Varying an antibody against a bacterial dehydratase

The target was 4a-hydroxytetrahydrobiopterin dehydratase from Piscirickettsiaceae: MNERWKLKKKPASLEARFEFNDFEKLRAFLDELAEQADLLDHHPNISFGRGHASVIIYSNSEELTEIDYALAKGIDEGFHRVTAYLQGSES

The starting binder was an antibody Fv, with heavy and light variable domains: VH: QVQLVQSGAEVKKPGASVKVSCKASGYIRTIRALNWMRQAPGQGLEWMGWIHIHFGLPTYADKFQGRVTFTLDTSISTAYMELSRLRSDDTAVYYCARVMRRKNTGASDYWGQGTLVTVSS VL: DVVMTQSPLSLPVTLGQPASISCRSSQSLLSSDGKNYLHWYLQKPGQSPQLLIYLASNRFSGVPDRFSGSGSGTDFTLKISRVEAEDVGVYYCMQTLHIPLTFGQGTKLEIK

Computed backbone of the complex, before any changes:
């Protein structure tokens, strides 16, 4: 799990912030998140402003479980796909 | 084909609120996102904001921030736009429109029929 | 905000003649993915807008091939090779790269 995720309690959750250069990248990221959330049947809370998204994964139980960490990993992989395309196309 | 059917015309007084509905003809989850636009009589198009359907997550144009709210009721495949503290210059046709599902364009490919909101004393 | 400037604002055209509409943006619409996030719409009288061209040059499904789009960065053009009576209406360019999303002022095409 990437170090961007902060573990919280009261309630048990994982929180992370993702930065974007433009609205096109944000749209692509949200689509990746939707795919991961549907795959795991586990749906995060999201808020965003210009250039960033804040993601909160609330546990379905009193403590974080494997499904919470799996969703965080899937979201990180989605973010990497969105941003890695930019690096690949530049080279 | 997705069809977006909007609620009927409304007449409001200044200071009131209006809530426009936008019903999708199938599962609203087949729609990635909805744009909301308006067009004052004889004027051009203005983007008010956007809502991601899966997350119910809105983004508002700064001009409308604090006055507009986008919501969803997925049980009836319906999106809503509520605009508060209405002024006479809010008189416009309001549109909901589907964001293209593929190619990440952000463009709207299918539009509702529009809802005329008239604000007059 | 990105300002979208269309030219001309009024375009009287003889049936069967070509027409050309310019759209300039105050900021580049070219993303690092190599695509231009510029789209063209036609609003026929009394109708909702309809998508004609997306990503600068791609015709939307069902749009006749007499419509074409070109340009990159900040300067874009919509061309109609031979204007027909059903082409009457107001044409808008729209950008979707920068928040807020913005439209040009519109170009009213009419038959003279």

The site centred on a target helix carrying hydrophobic F23, L30 and A34 among charged residues such as R27, D31 and D38, beside a strand bearing I46 and F48. The antibody's second heavy loop, CDR-H2, spanned helix and strand, while the light chain covered the F23 end. Numbering is sequential along each chain, not by an antibody scheme.

Structures and outcomes were computed, not measured, with each change judged by how a model scored the predicted interface. Every candidate was built on the best design so far, called the reference, and its changes were kept only if it became the new reference.

The first candidate combined heavy F55Y with light L97P, and predicted binding was weaker. Heavy F55 had nestled among target L30, L33, A34, P44 and I46, while light L97 made a backbone hydrogen bond with target F23. The candidate had no reliable pose. A hydroxyl may have been unwelcome in that greasy patch, or proline may have disturbed the backbone pairing.

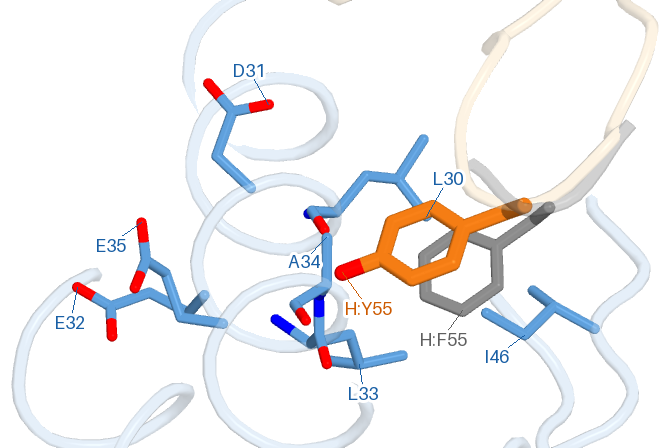
Heavy F55Y is overlaid on the earlier pose near target L30, L33, A34 and I46, with the old side chain gray, the new one orange and the target blue. The close-ups each come from a single predicted structure, whose polar contacts are dashed; the text goes by what most predictions agree on, which may be fewer bonds.

Heavy P58K with light I99M left predicted binding about the same. Heavy position 58 lost a glancing contact with target F48, which the light methionine now reached while still touching target F23. Elsewhere, heavy H52 lost its hydrogen bond to target D31, so gains and losses may have cancelled.

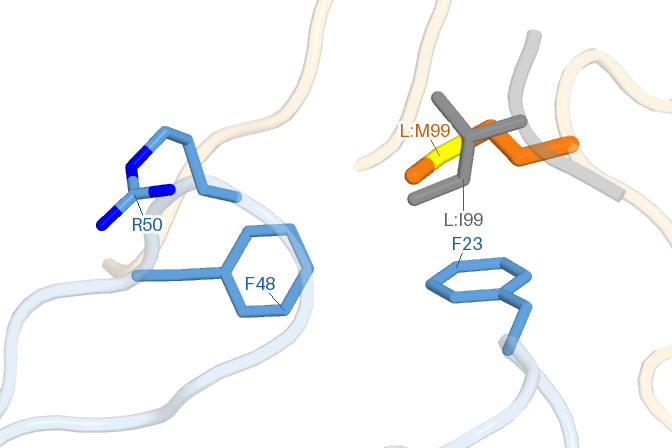
Light I99M is shown with target F23, F48 and R50.

Heavy I53V with heavy H54E was predicted to impair binding. Heavy I53 had no consistent contact, but H54 had rested on target A34 and hydrogen-bonded to target H43. Glutamate would put a negative charge near target D38, a plausible penalty, although the candidate could not be placed with confidence.

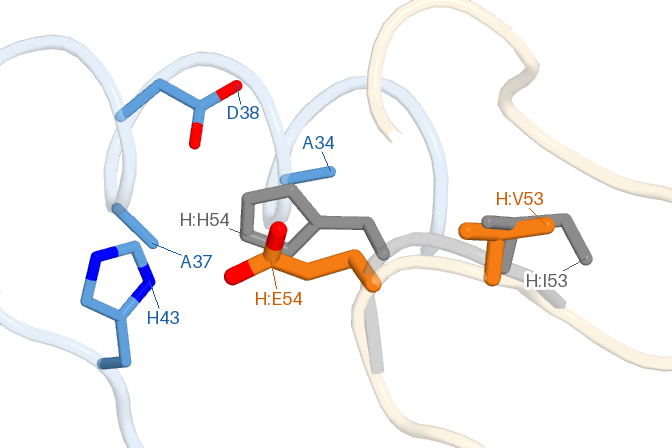
Heavy H54E and I53V are shown with target A34, A37, D38 and H43.

Pairing heavy H52L with heavy L57M was predicted to destabilize the complex. Heavy H52 had touched target L30 and hydrogen-bonded to target D31, and heavy L57 had lain along the target strand from I46 to F48. Leucine cannot supply that hydrogen bond, but with two changes and an uncertain pose, the cause stayed open.

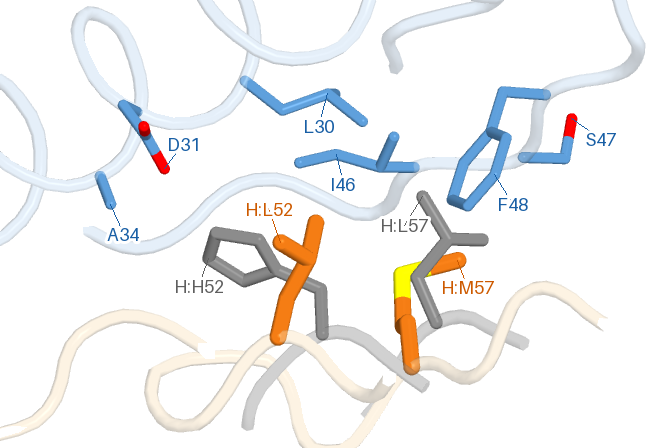
Heavy H52L and L57M are shown with target L30, D31, I46 and F48.

Heavy R29F, made alone, was inferior by the score. The arginine had formed a salt bridge with target D38, which phenylalanine cannot do. No dependable pose emerged, though a hydrophobic ring seemed a poor match for this acidic end of the helix.

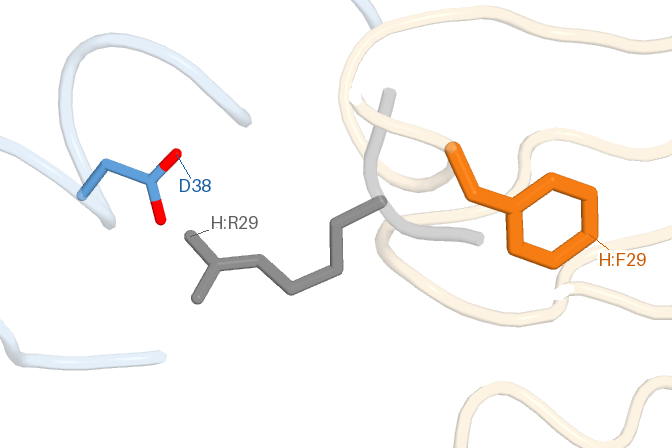
Heavy R29F is shown with target D38.

Heavy P58R with light S32N made little difference to predicted binding. Light S32 had only grazed the target, whereas asparagine hydrogen-bonded to target K25 and Y85. The heavy arginine found no lasting partner, and heavy W50 lost contact with target R27. The added hydrogen bonds brought no net advantage.

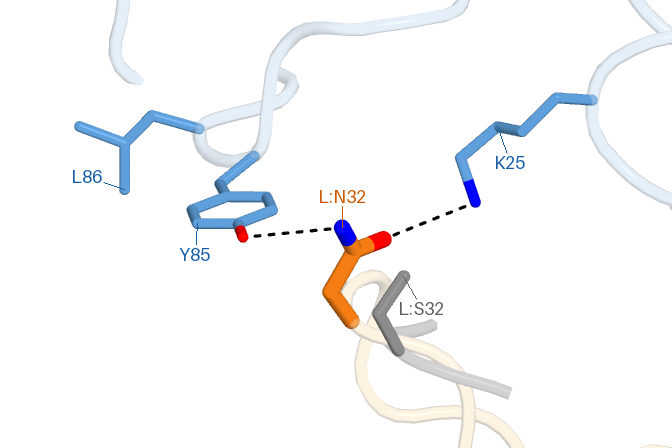
Light S32N is shown with target K25, Y85 and L86.

Heavy R102S with heavy T105S was predicted to improve binding, and this candidate became the reference. Both lay in CDR-H3. Position 102 had no regular contact before or after, while position 105 gave up a backbone hydrogen bond to target R27. Nearby, heavy N104 lost hydrogen bonds and heavy R101 gained a salt bridge with target E35. The loop may have settled more favorably, but this comparison could not separate the two changes.

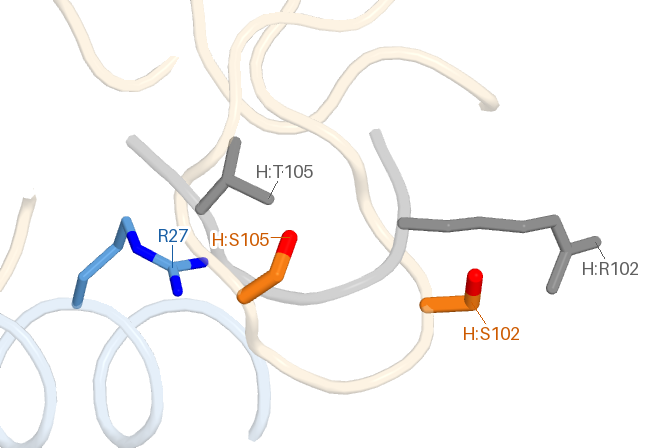
Heavy T105S and R102S are shown with target R27.

With heavy R29I, predicted binding was far weaker. In this reference the arginine no longer held a steady target contact, and the candidate's pose was unreliable, so contacts did not explain the drop. Together with the phenylalanine result, it suggested that this CDR-H1 position tolerated bulky hydrophobic side chains poorly.

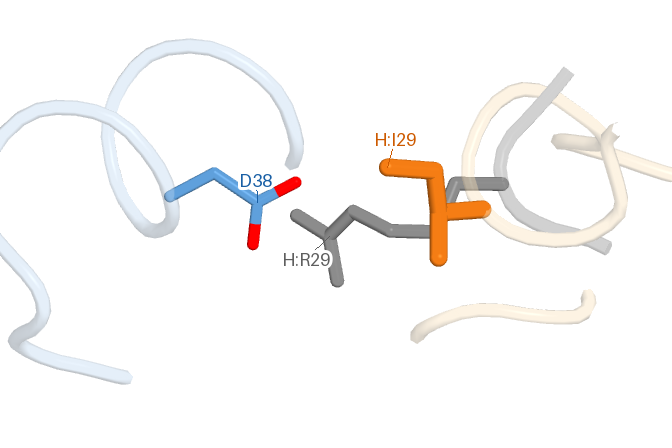
Heavy R29I is shown with target D38.

Light I99A was predicted to stabilize the complex and was carried forward. In CDR-L3, isoleucine had touched target F23 and R50, while alanine kept only F23. Neighboring light L97 gained a backbone hydrogen bond with target E24, although light D33 lost contact with target Y85. The smaller side chain may have let the loop sit more snugly against the start of the helix.

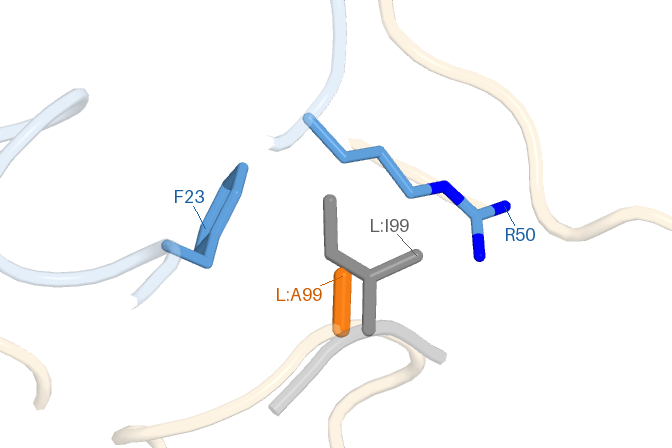
Light I99A is shown with target F23 and R50.

Heavy A33S was superior by the score and joined the reference. Neither alanine nor serine at this CDR-H1 position made a persistent target contact. An effect on the loop's shape was possible, but the contacts offered no explanation.

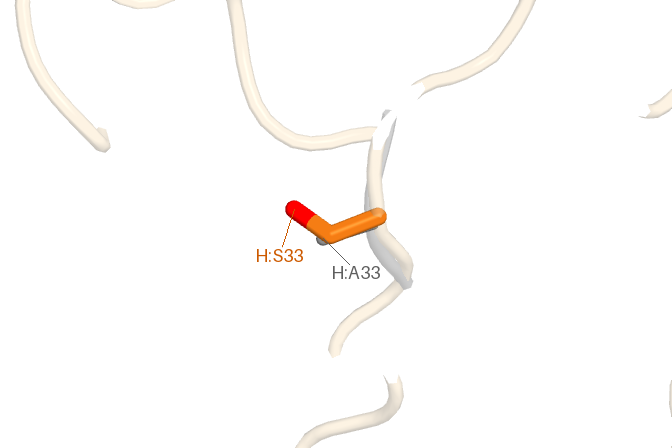
Heavy A33S is shown, with no target residue close enough to draw.

Heavy R29S with heavy P58K gave stronger predicted binding, and both were kept. Heavy R29 had regained its salt bridge with target D38, and serine gave it up; lysine, like proline, only brushed target F48. Elsewhere, heavy F55 picked up target P44, heavy L57 reached target L30, and light Y37 replaced light S31 in hydrogen-bonding to target K25. Neither change could be credited alone, but the salt bridge appeared dispensable.

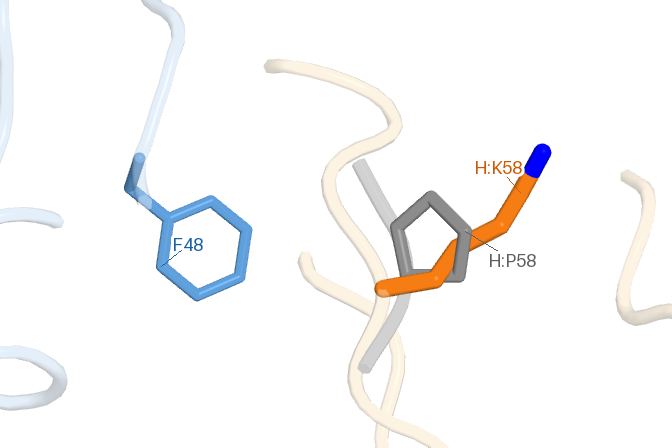
Heavy P58K is shown with target F48.

Light L101R was predicted to impair binding. Arginine preserved leucine's contact with target F23 and added a salt bridge with target E24, but it also brought positive charge close to target R27. That repulsion, or the cost of partly burying a charge, may have outweighed the new pairing.

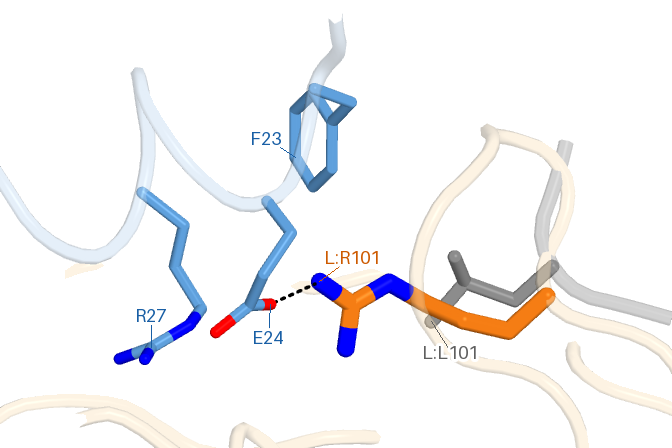
Light L101R is shown with target F23, E24 and R27.

For heavy W50L, predicted binding was weaker. The broad tryptophan ring had spanned target F23, R27, L30 and F48, and leucine reached only R27. New hydrogen bonds from heavy H52 to the target backbone apparently did not make up for uncovering the hydrophobic surface between helix and strand.

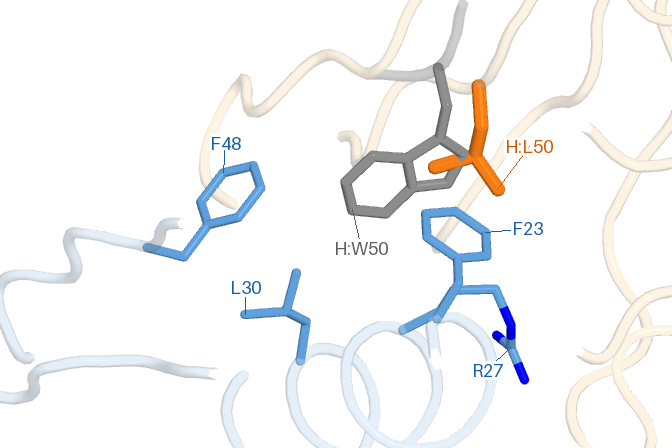
Heavy W50L is shown with target F23, R27, L30 and F48.

Heavy H54Y with light D33Y was inferior by the score. The heavy tyrosine kept histidine's contacts with target A34 and H43 and added A37 and D38. The light tyrosine reached target V82 and Y85 but sacrificed aspartate's salt bridge with target K25, which also lost its hydrogen bond to light Y37. Those losses may have mattered more than the wider contact, though either change could have been responsible.

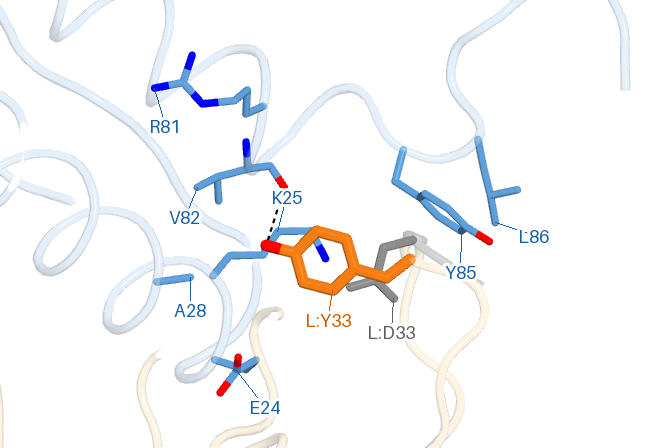
Light D33Y is shown with target K25, V82 and Y85.

Heavy S102R, restoring the original arginine, left predicted binding essentially unchanged, so serine stayed. Neither residue engaged the target steadily. This indifference hinted that heavy T105S had mattered more in the earlier pair, although the surrounding sequence had since changed.

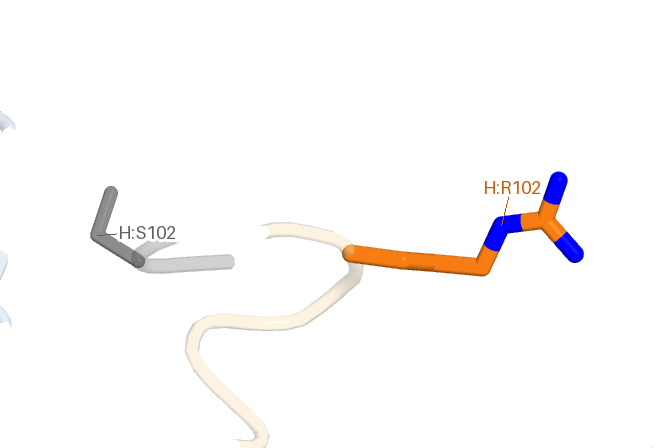
Heavy S102R is shown with the old binder overlaid on the new pose and no target residue near enough to draw.

Heavy H52P with light Y37F was predicted to destabilize the complex severely. Proline lost histidine's contact with target L30 and its hydrogen bond to target D31, touching target F48 instead. Phenylalanine stayed against target E24 but lacked the hydroxyl that had bonded to target K25. Each chain thus lost a polar contact, and proline may also have distorted CDR-H2, where heavy F55 and L57 both shed some packing.

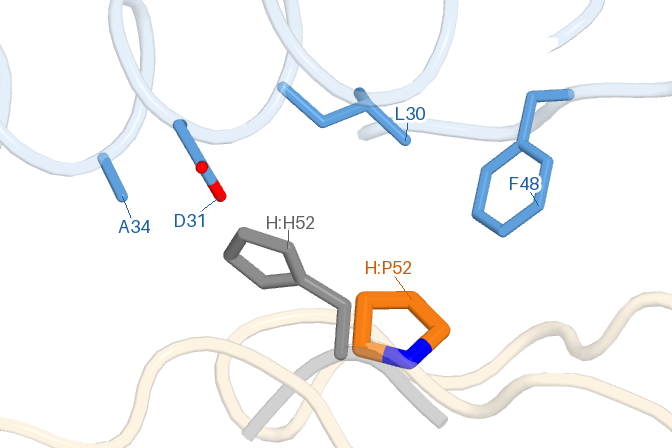
Heavy H52P is shown with target L30, D31, A34 and F48.

Heavy H54P was predicted to impair binding. Proline still touched target A34 but could not hydrogen-bond to target H43. Heavy R32 also slipped off target A34, and heavy F55 off target L30, suggesting that the cost extended to neighboring contacts.

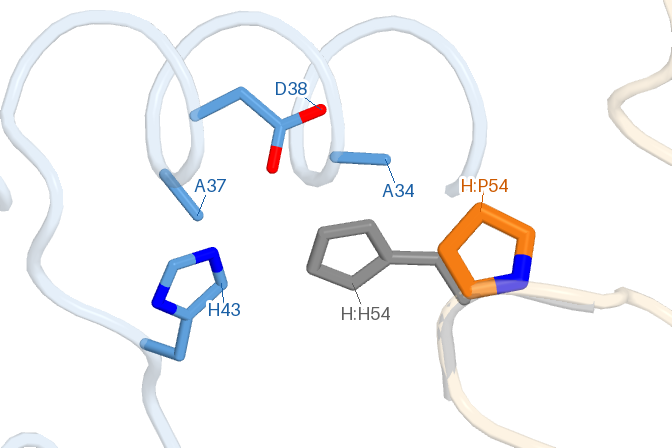
Heavy H54P is shown with target A34, A37, D38 and H43.

Heavy W50V with light H98V was far inferior by the score. The heavy valine only skimmed target F23 and R27, abandoning L30 and F48, while light position 98 was marginal to the interface either way. Heavy S33 gained hydrogen bonds to target R27 and D31, but light Y37 and L97 lost theirs to target K25 and E24, respectively. Losing tryptophan was a likely contributor, given the leucine result, though the light change's share was unknown.

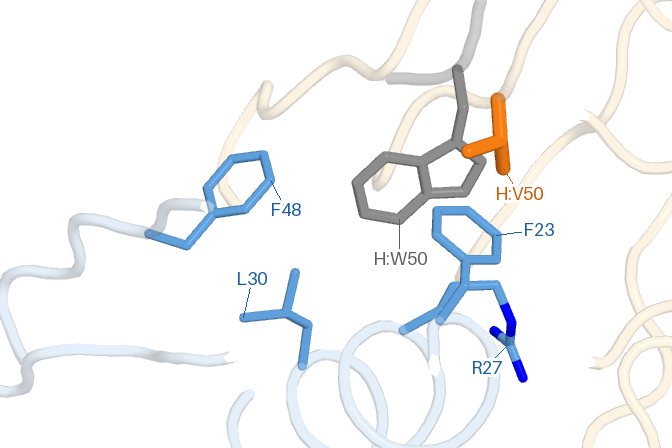
Heavy W50V is shown with target F23, R27, L30 and F48.

The best design overall carried heavy R29S, A33S, P58K, R102S and T105S, plus light I99A. Its predicted binding was far stronger than the start's, and its interface was modelled with confidence.

Its sequence was: VH: QVQLVQSGAEVKKPGASVKVSCKASGYISTIRSLNWMRQAPGQGLEWMGWIHIHFGLKTYADKFQGRVTFTLDTSISTAYMELSRLRSDDTAVYYCARVMRSKNSGASDYWGQGTLVTVSS VL: DVVMTQSPLSLPVTLGQPASISCRSSQSLLSSDGKNYLHWYLQKPGQSPQLLIYLASNRFSGVPDRFSGSGSGTDFTLKISRVEAEDVGVYYCMQTLHAPLTFGQGTKLEIK

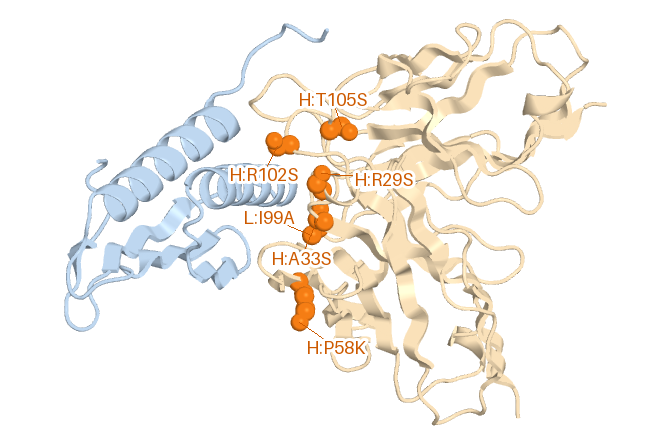
The whole final complex is shown with the target pale blue, the binder pale orange and side chains that differ from the start as orange spheres.

Against this target, the predictions favored a hydrophobic core supplied by CDR-H2: a large aromatic at heavy 50 bridging target F23, L30 and F48, with heavy F55 and L57 covering the adjoining helix and strand. Histidines at heavy 52 and 54 provided hydrogen bonds to target D31 and H43. Around target F23, the preference was for a small residue at light 99, an uncharged hydrophobic one at light 101 and a backbone free to pair at light 97.

At the rim, the favored design matched charges, with heavy R32 and R101 facing the target's acidic E35 and D38 patch, and light D33, assisted by light Y37, holding target K25. Serine suited heavy 33 and, on evidence from paired changes, heavy 29 and 105. The predictions argued against shrinking heavy W50, placing proline at the contacting histidines, putting bulky hydrophobic residues at heavy 29 or bringing positive charge beside target R27. Extra contacts alone were no assurance of stronger predicted binding.